User: What surface of the target does this binder cover? The target is a rubrerythrin diiron-binding domain-containing protein from Gammaproteobacteria, and the binder is a 63-residue minibinder.

Target: MTSIPSGYPDDQLEAFALLATRDKLSIDDMKILALLEAAGETFYLAAAAAVDHPEAKDLLTRNGQEERGHAHRLLKALALLGEDYTLPADADNPYVQPMDLTGIINADLLSIIQQSEADGDLQYQVWADAESNEAVAKILRQNGVEETRHGERVNQVVALL

Starting binder: IKEIFEPLSKAKTKEEKIDVLYSLIYYYKDQAKENENDKKLAREYPIMATATLIILIDVLLEN

In silico complex, binder last:
Amino acid sequence: MTSIPSGYPDDQLEAFALLATRDKLSIDDMKILALLEAAGETFYLAAAAAVDHPEAKDLLTRNGQEERGHAHRLLKALALLGEDYTLPADADNPYVQPMDLTGIINADLLSIIQQSEADGDLQYQVWADAESNEAVAKILRQNGVEETRHGERVNQVVALL
Amino acid sequence: IKEIFEPLSKAKTKEEKIDVLYSLIYYYKDQAKENENDKKLAREYPIMATATLIILIDVLLEN
């Protein structure tokens, strides 16, 4: 029961940078990506806790739930490739860290986050284009499309602030 | 990614680091648009923007 494949970084920035060099994701690359997606839930839940507006809270919470869903969809992709992988608890995920975003969340930061979510779609499409297993490629494209939708929800939050 | 740390290393205070990181993010996003017809740069500049965002959030969370 290992949360990180041997030889991969336990630092979120280094893991992001490593995956960004890939055209095609290996089995171990997909495990890292699933851990990063699960960590995205923590960020959005902390952001939801940091805003007062009830609708903004709901939108950010939904983004967080979908990040967790992306991690599970990647587990389905791994199973299609013959790999049984179980997502560790958040306490055992090195990319999850406690966050207090009170006083940090504002319109400028959220606008930047929106743009990075849209750019995440591009990353997923690059990986999907290189994937020979069509069912796995479809999973990767679906995660990418949802990154764009997350950005749209962040824009809605910006409008409520 | 390594090029983010050069201007960041010159910042003396948390506030200066935040200013540098915001400026870099906007620079990378502008460059991505300016170079949208270059396959390599159109991919790399958004990657740099997101990497800089990850660093910015870490700095914002520091005491």

Reply: It covers a mostly helical surface, where the target's Leu13, Phe16 and Ile112 form a hydrophobic patch bordered by the acidic Asp23 and Asp119. The binder's third helix makes most of the contacts, with its second helix alongside. All structures and outcomes here are predicted, not measured.

User: I'm considering ordering Y22I+P46Y. Does it bind better or worse than the starting design?

Reply: Worse; predicted binding drops. The binder's Tyr22 rests against the target's Ile112, whereas the shorter isoleucine finds no steady partner. Tyr46 keeps proline's contact with the target's Asp119 and adds Leu122, but the binder's Thr50 loses its hydrogen bond to the target's Ser116. Either mutation could be responsible.

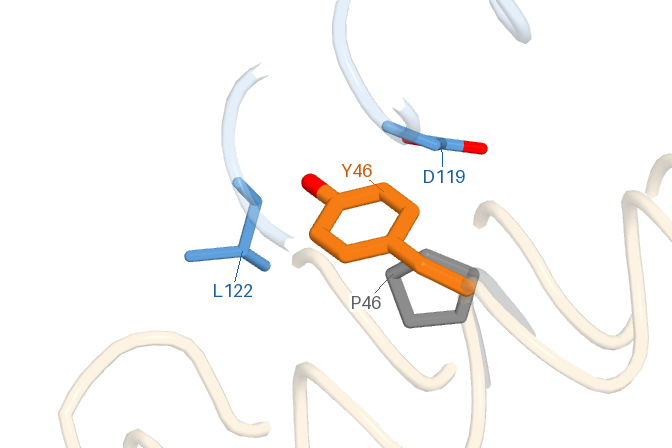
P46Y beside the target's Asp119 and Leu122, with the old side chain gray, the new one orange and target residues blue. Only one of the repeated predictions is pictured each time, with dashes for its possible hydrogen bonds; the description keeps to bonds found in a majority of the models.

User: What does P7L+P46R+A51E do to affinity?

Reply: It raises predicted affinity, making this the best design so far. In the third helix, Arg46 reaches the target's Leu122 as well as Asp119, and Glu51 spans the target's Leu13 and Phe16, where alanine meets only Phe16. Position 7 makes no steady target contact either way. Longer side chains may fill the interface better, and removing prolines may steady the helices, but the contributions can't be separated.

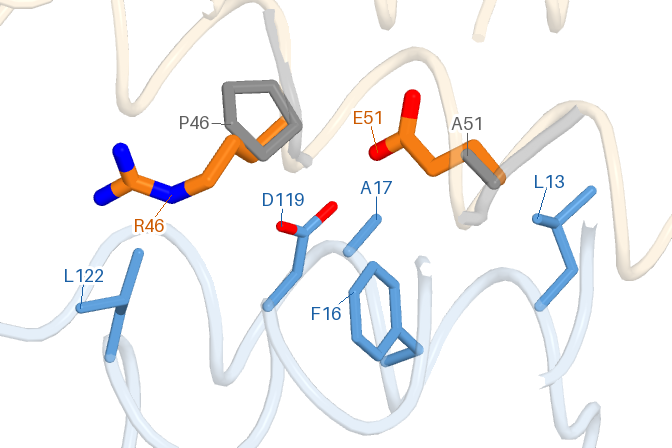
A51E and P46R with the target's Leu13, Phe16, Ala17, Asp119 and Leu122.

User: Summarise the binding consequence of R43W+I47A+E51Q.

Reply: Reduced predicted binding relative to the best design so far. The binder's Arg43 forms a salt bridge with the target's Asp23 and hydrogen bonds to Gln123 and the backbone of Ala20 and Arg22. Of these bonds, tryptophan keeps only the one to Ala20, though it lies against Leu122, Gln123 and Val126. Ala47 scarcely reaches the target's Ala20, and Gln51 trades the target's Phe16 for Ala17. Any of these losses could contribute.

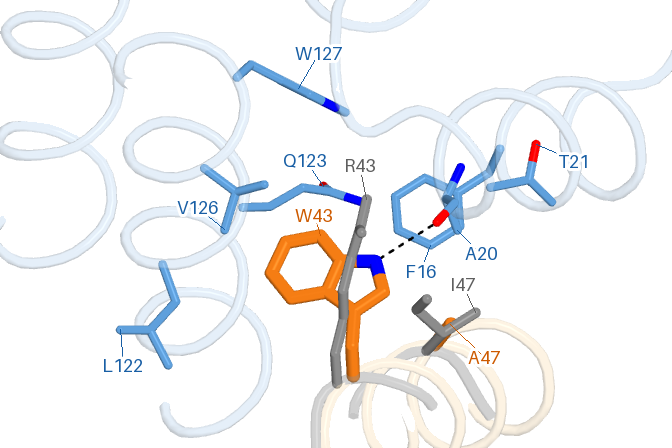
R43W and I47A with the target's Ala20, Leu122, Gln123 and Val126.

User: Should I expect Y22R+R43K to boost binding?

Reply: No, a decline is predicted. Arg22 forms a salt bridge with the target's Asp108 but gives up tyrosine's contact with Ile112. Lys43 keeps the bridge to the target's Asp23 without arginine's hydrogen bonds. The new charge pair apparently doesn't cover those losses.

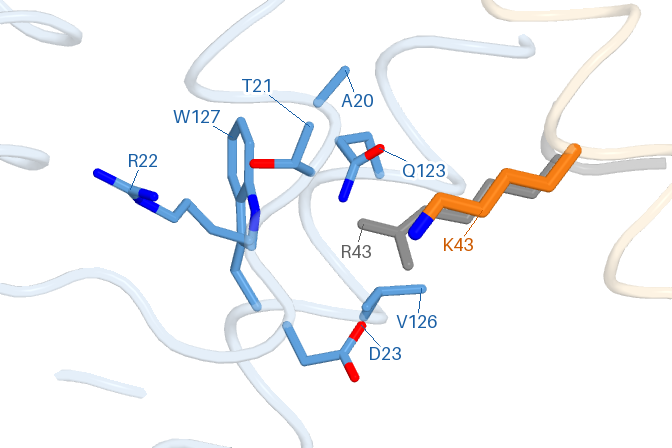
R43K near the target's Ala20, Arg22, Asp23 and Gln123.

User: Is F5M+R43K+I47V better or worse than the best design so far?

Reply: Neither; predicted binding is about the same, so it isn't adopted. Met5 only grazes the target's Leu13, Val47 still meets Ala20, and Lys43 retains just the backbone bond to Ala20. A new salt bridge from the binder's Arg46 to the target's Asp119 may compensate. Since R43K is tolerated here, Y22R looks the likelier liability in the previous mutant.

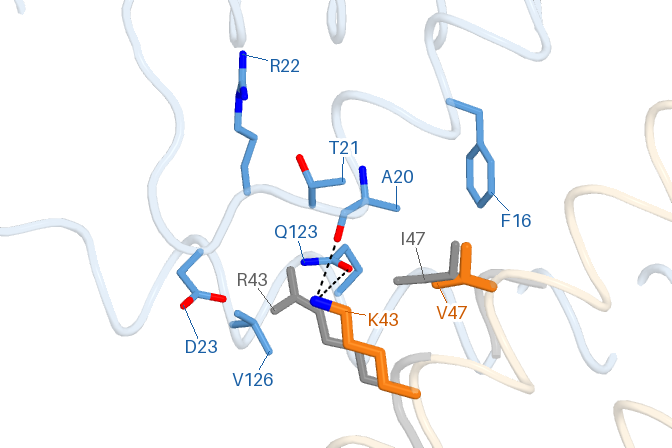
R43K and I47V with the target's Phe16, Ala20, Arg22 and Asp23.

User: How does R46E+L56V affect affinity?

Reply: It lowers predicted affinity sharply. No reliable bound arrangement emerges, so there are no new contacts to read. The binder's Arg46 lies against the target's Asp119, making repulsion by glutamate a plausible cause. Leu56 hardly contacts the target, though valine could weaken its helix.

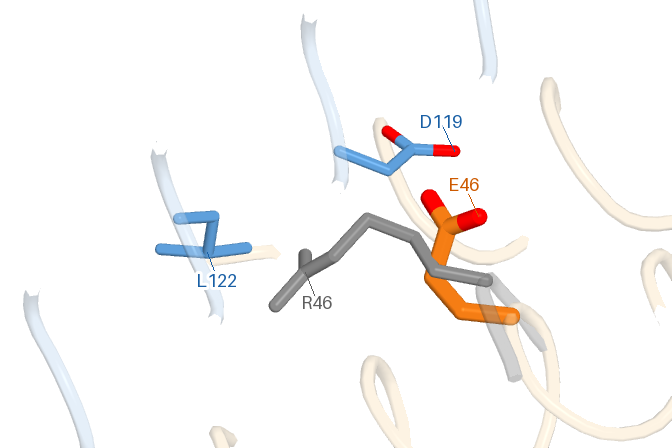
R46E with the target's Asp119 and Leu122.

User: Sum up Y26H+I54M for me.

Reply: Essentially unaltered predicted binding, so the best design so far stands. His26 loses tyrosine's contact with the target's Ile112, while Met54 keeps the target's Leu13 and Phe16 and adds Gln12. The changes may offset each other, or both may matter little.

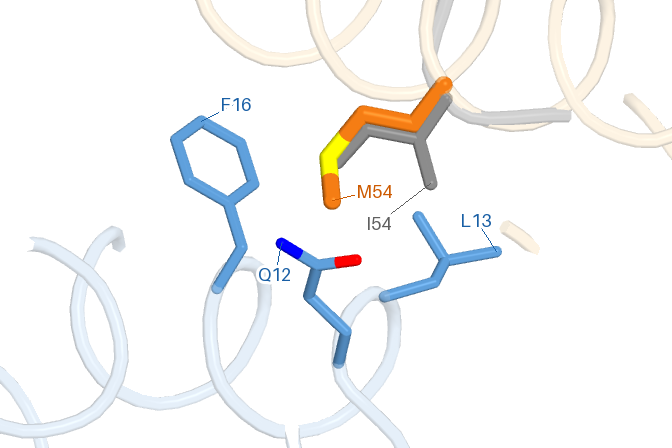
I54M against the target's Gln12, Leu13 and Phe16.

User: Is a boost likely from K29R+T50Q?

Reply: Yes, a boost is predicted, and both mutations carry forward. In the second helix, Arg29 gives up lysine's bonds to the target's Asp119 and Ser116, but lies against Ile112 and Gln115 and hydrogen bonds to the Ile112 backbone. Gln50 keeps threonine's contact with the target's Phe16 and takes over the bond to Ser116. Glutamine's length and polar tip seem suited to this mixed surface, although neither mutation is isolated.

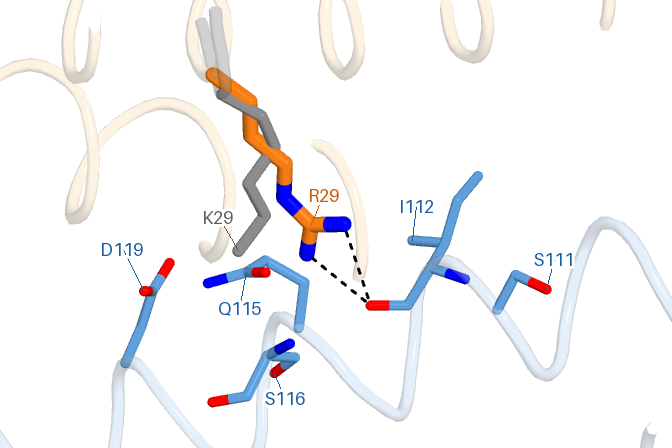
K29R with the target's Ile112, Gln115, Ser116 and Asp119.

User: If I order I25V+R46N, do I get better or worse binding?

Reply: Worse, according to the prediction. Val25 still touches the target's Ile112. Asn46 hydrogen bonds to the target's Asp119 but no longer reaches Leu122, suggesting that arginine's length or charge matters. The smaller valine may also cost something.

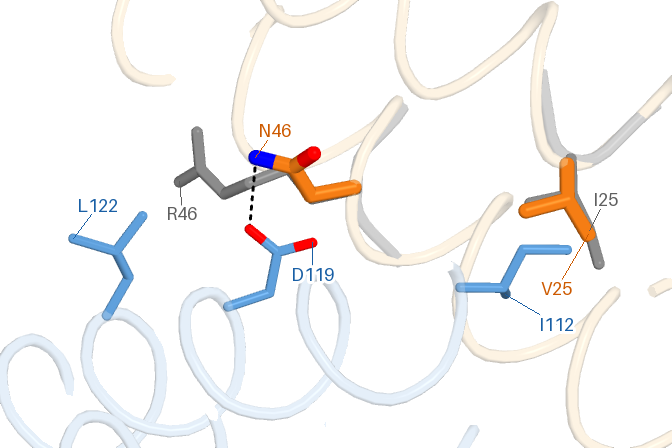
R46N and I25V with the target's Ile112, Asp119 and Leu122.

User: What happens to affinity with R29Q+D58R?

Reply: Predicted affinity rises, giving a new best design so far. Gln29 preserves the bond to the target's Ile112 backbone and the contact with Gln115, which the binder's Lys33 now also hydrogen bonds to. In the third helix, Asp58 only brushes the target's Gln97, whereas Arg58 forms a salt bridge with the target's Asp11. That charge pairing plausibly helps, though both mutations may contribute.

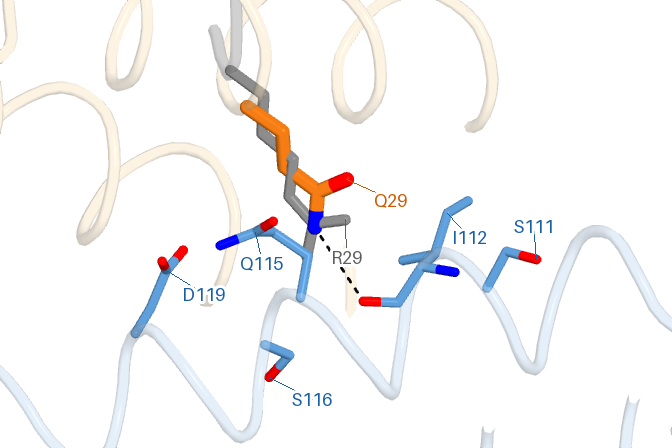
R29Q with the target's Ile112, Gln115, Ser116 and Asp119.

User: What is the consequence of I25F+L56T?

Reply: Reduced binding is predicted. Phe25 extends from the target's Ile112 to Gln115, while the binder's Gln29 and Lys33 lose their hydrogen bonds to those residues. The ring may crowd its neighbours, and new bonds elsewhere, including Gln29 to the target's Asp119, apparently don't compensate. Thr56 also loses a faint contact with the target's Leu109.

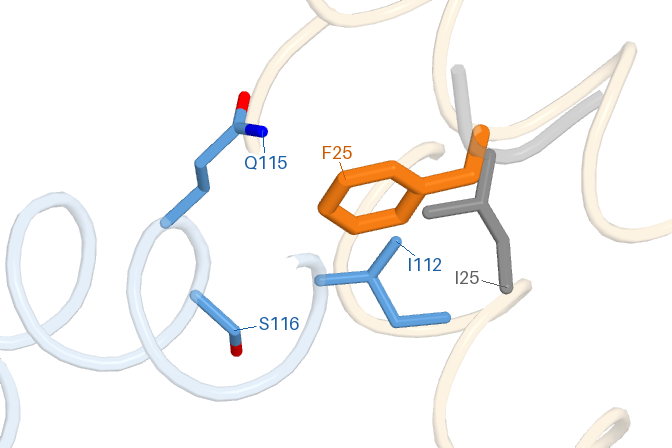
I25F with the target's Ile112, Gln115 and Ser116.

User: Should I expect a gain from I47V+L61E?

Reply: No, expect no real change, and neither mutation is kept. Val47 again maintains contact with the target's Ala20. Glu61 stays against the target's Leu101, adds Met99 and hydrogen bonds to the Asp100 backbone. These extra loop contacts bring no predicted gain.

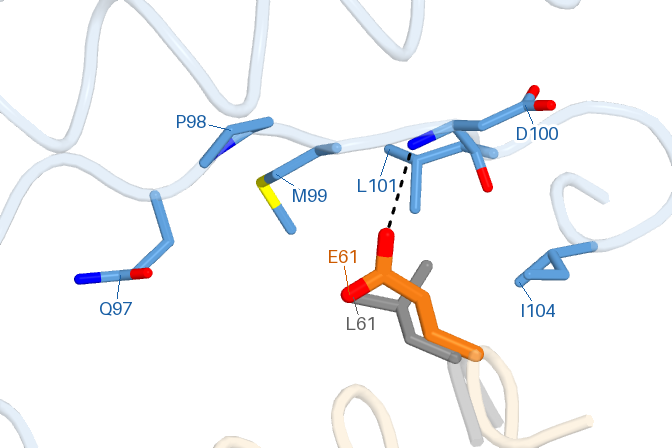
L61E near the target's Met99, Asp100 and Leu101.

User: Does Y26N+E51W bind better or worse than the best design so far?

Reply: Worse; modelled binding falls. Asn26 hardly reaches the target's Ile112. Trp51 keeps the target's Leu13 and Phe16 and adds Ala17, but the binder's Ile1 loses Ala17. As the His26 mutant tolerates losing Ile112, tryptophan's bulk is a reasonable suspect, though unproven.

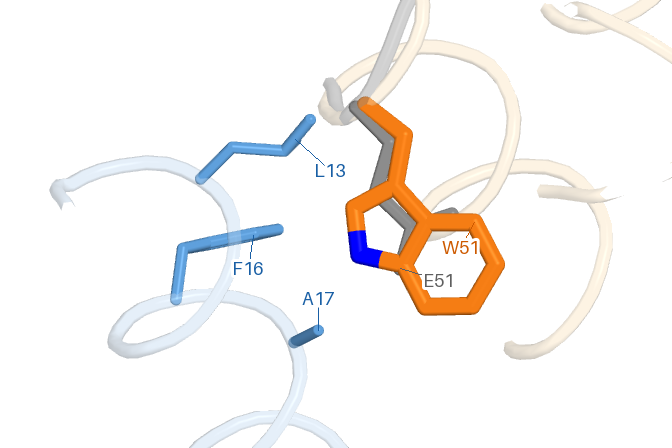
E51W with the target's Leu13, Phe16 and Ala17.

User: What does I25A+R46E+I54F do to affinity?

Reply: It lowers it in the prediction. Ala25 still meets the target's Ile112, and Phe54 adds the target's Gln12 to Leu13 and Phe16. Glu46 loses the target's Leu122 and puts a negative charge beside Asp119. That supports repulsion as an explanation for both R46E mutants, though each carries other mutations.

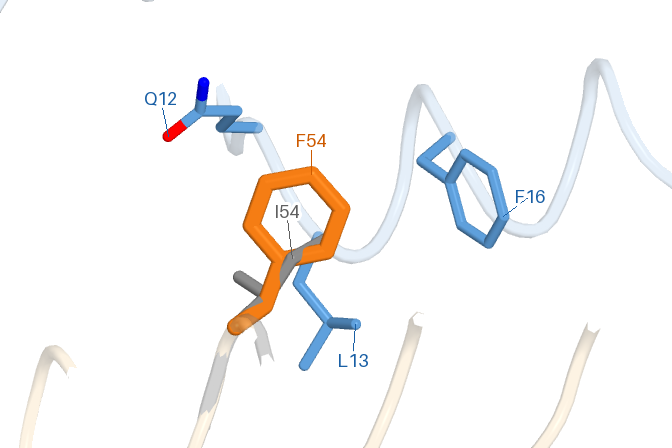
I54F against the target's Gln12, Leu13 and Phe16.

User: Summarise F5L+Y22F+L53A.

Reply: Weaker predicted binding. Leu5 loses the target's Leu13, while Phe22 keeps the target's Asp108 and Ile112 and adds Leu109. Ala53 only skims Ile112, and the binder's Gln29 and Lys33 lose their hydrogen bonds to the target. Shrinking Leu53 may leave a gap in the hydrophobic centre.

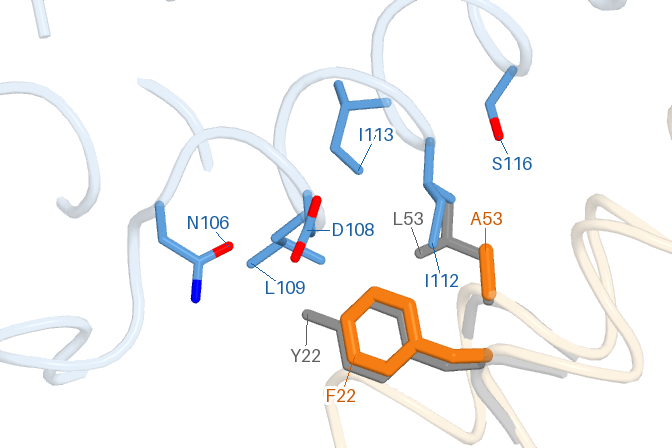
Y22F and L53A with the target's Asp108, Leu109, Ile112 and Ser116.

User: Should Y26F+L56K boost binding?

Reply: No, the prediction is a decline. Phe26 still meets the target's Ile112, and Lys56, like leucine, only grazes Leu109. The binder's Lys33 loses some contact with the target's Gln115, but these small shifts don't clearly explain the result.

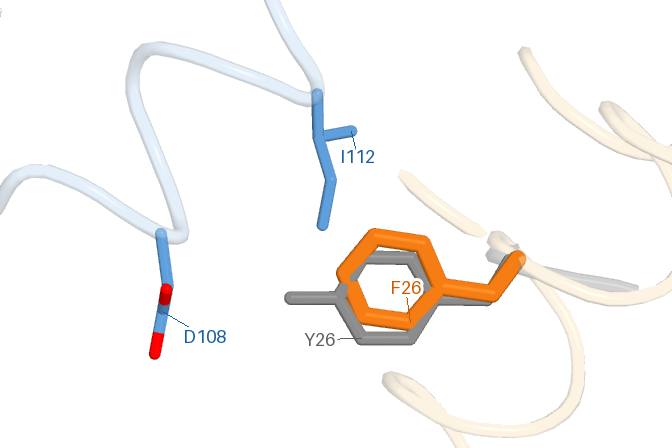
Y26F with the target's Asp108 and Ile112.

User: Would F5M+Y22I be a better or worse one to order?

Reply: Worse; predicted binding drops. Met5 has no steady hold on the target's Leu13, and Ile22 loses the target's Asp108 and nearly all contact with Ile112. F5M is tolerated in an earlier mutant, while both Y22I mutants decline, pointing toward the loss of tyrosine's broad ring.

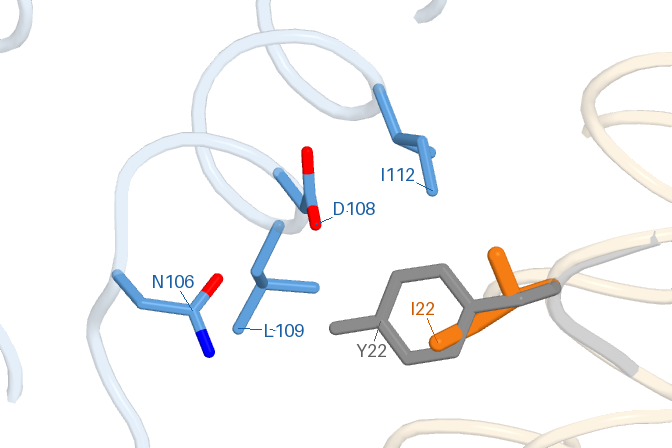
Y22I near the target's Asp108, Leu109 and Ile112.

User: How does affinity respond to F5K+Q29Y+L53F?

Reply: Computed affinity falls. Lys5 loses the target's Leu13. Tyr29 swaps the bond to the target's Ile112 backbone for one to Asp119, and the binder's Lys33 lets go of the target's Gln115. Phe53 adds the target's Leu109 and Ile113, apparently without making up for these losses.

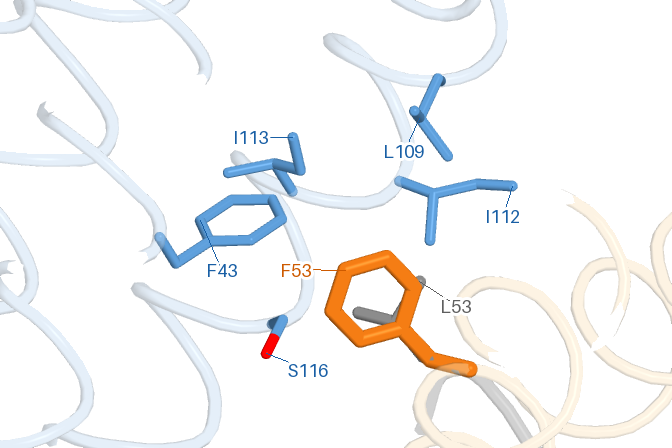
L53F among the target's Phe43, Leu109, Ile112 and Ile113.

User: Which design is best overall?

Reply: The one carrying P7L+K29Q+P46R+T50Q+A51E+D58R. It is predicted to bind far better than the start, with a confidently modelled interface.

Final binder: IKEIFELLSKAKTKEEKIDVLYSLIYYYQDQAKENENDKKLAREYRIMAQETLIILIRVLLEN

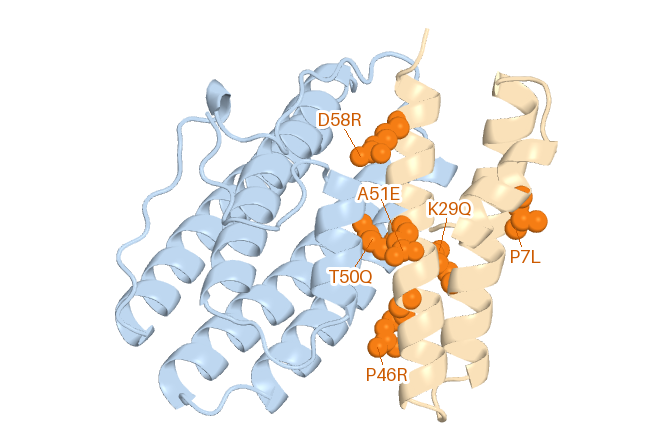
The final complex, with the target pale blue, the binder pale orange and side chains that differ from the start as orange spheres.

User: What does this target want from a binder?

Reply: The predictions favor a hydrophobic centre with long polar side chains around it, although every mutant combines mutations, so individual preferences are inferences. The binder's Tyr22, Ile25 and Leu53 cover the target's Ile112, with an aromatic ring apparently useful at 22. The binder's Ile54 and the stem of Glu51 cover the target's Leu13 and Phe16.

Around that centre, they favor binder arginines at 46 and 58, facing the target's Asp119 and Asp11, and a positive residue at 43, near Asp23. The binder's Gln29, Lys33 and Gln50 supply hydrogen bonds to the target's Ile112 backbone, Gln115 and Ser116, respectively. Valine at binder position 47, methionine at 54 and glutamate at 61 appear tolerated.

They disfavor a negative charge at binder position 46 most clearly, along with isoleucine or arginine at 22. Mutants that shrink 25 or 53, replace Leu56, or put large rings at 25, 29, 51, 53 or 54 also fare worse, so touching more of the target does not by itself improve predicted binding.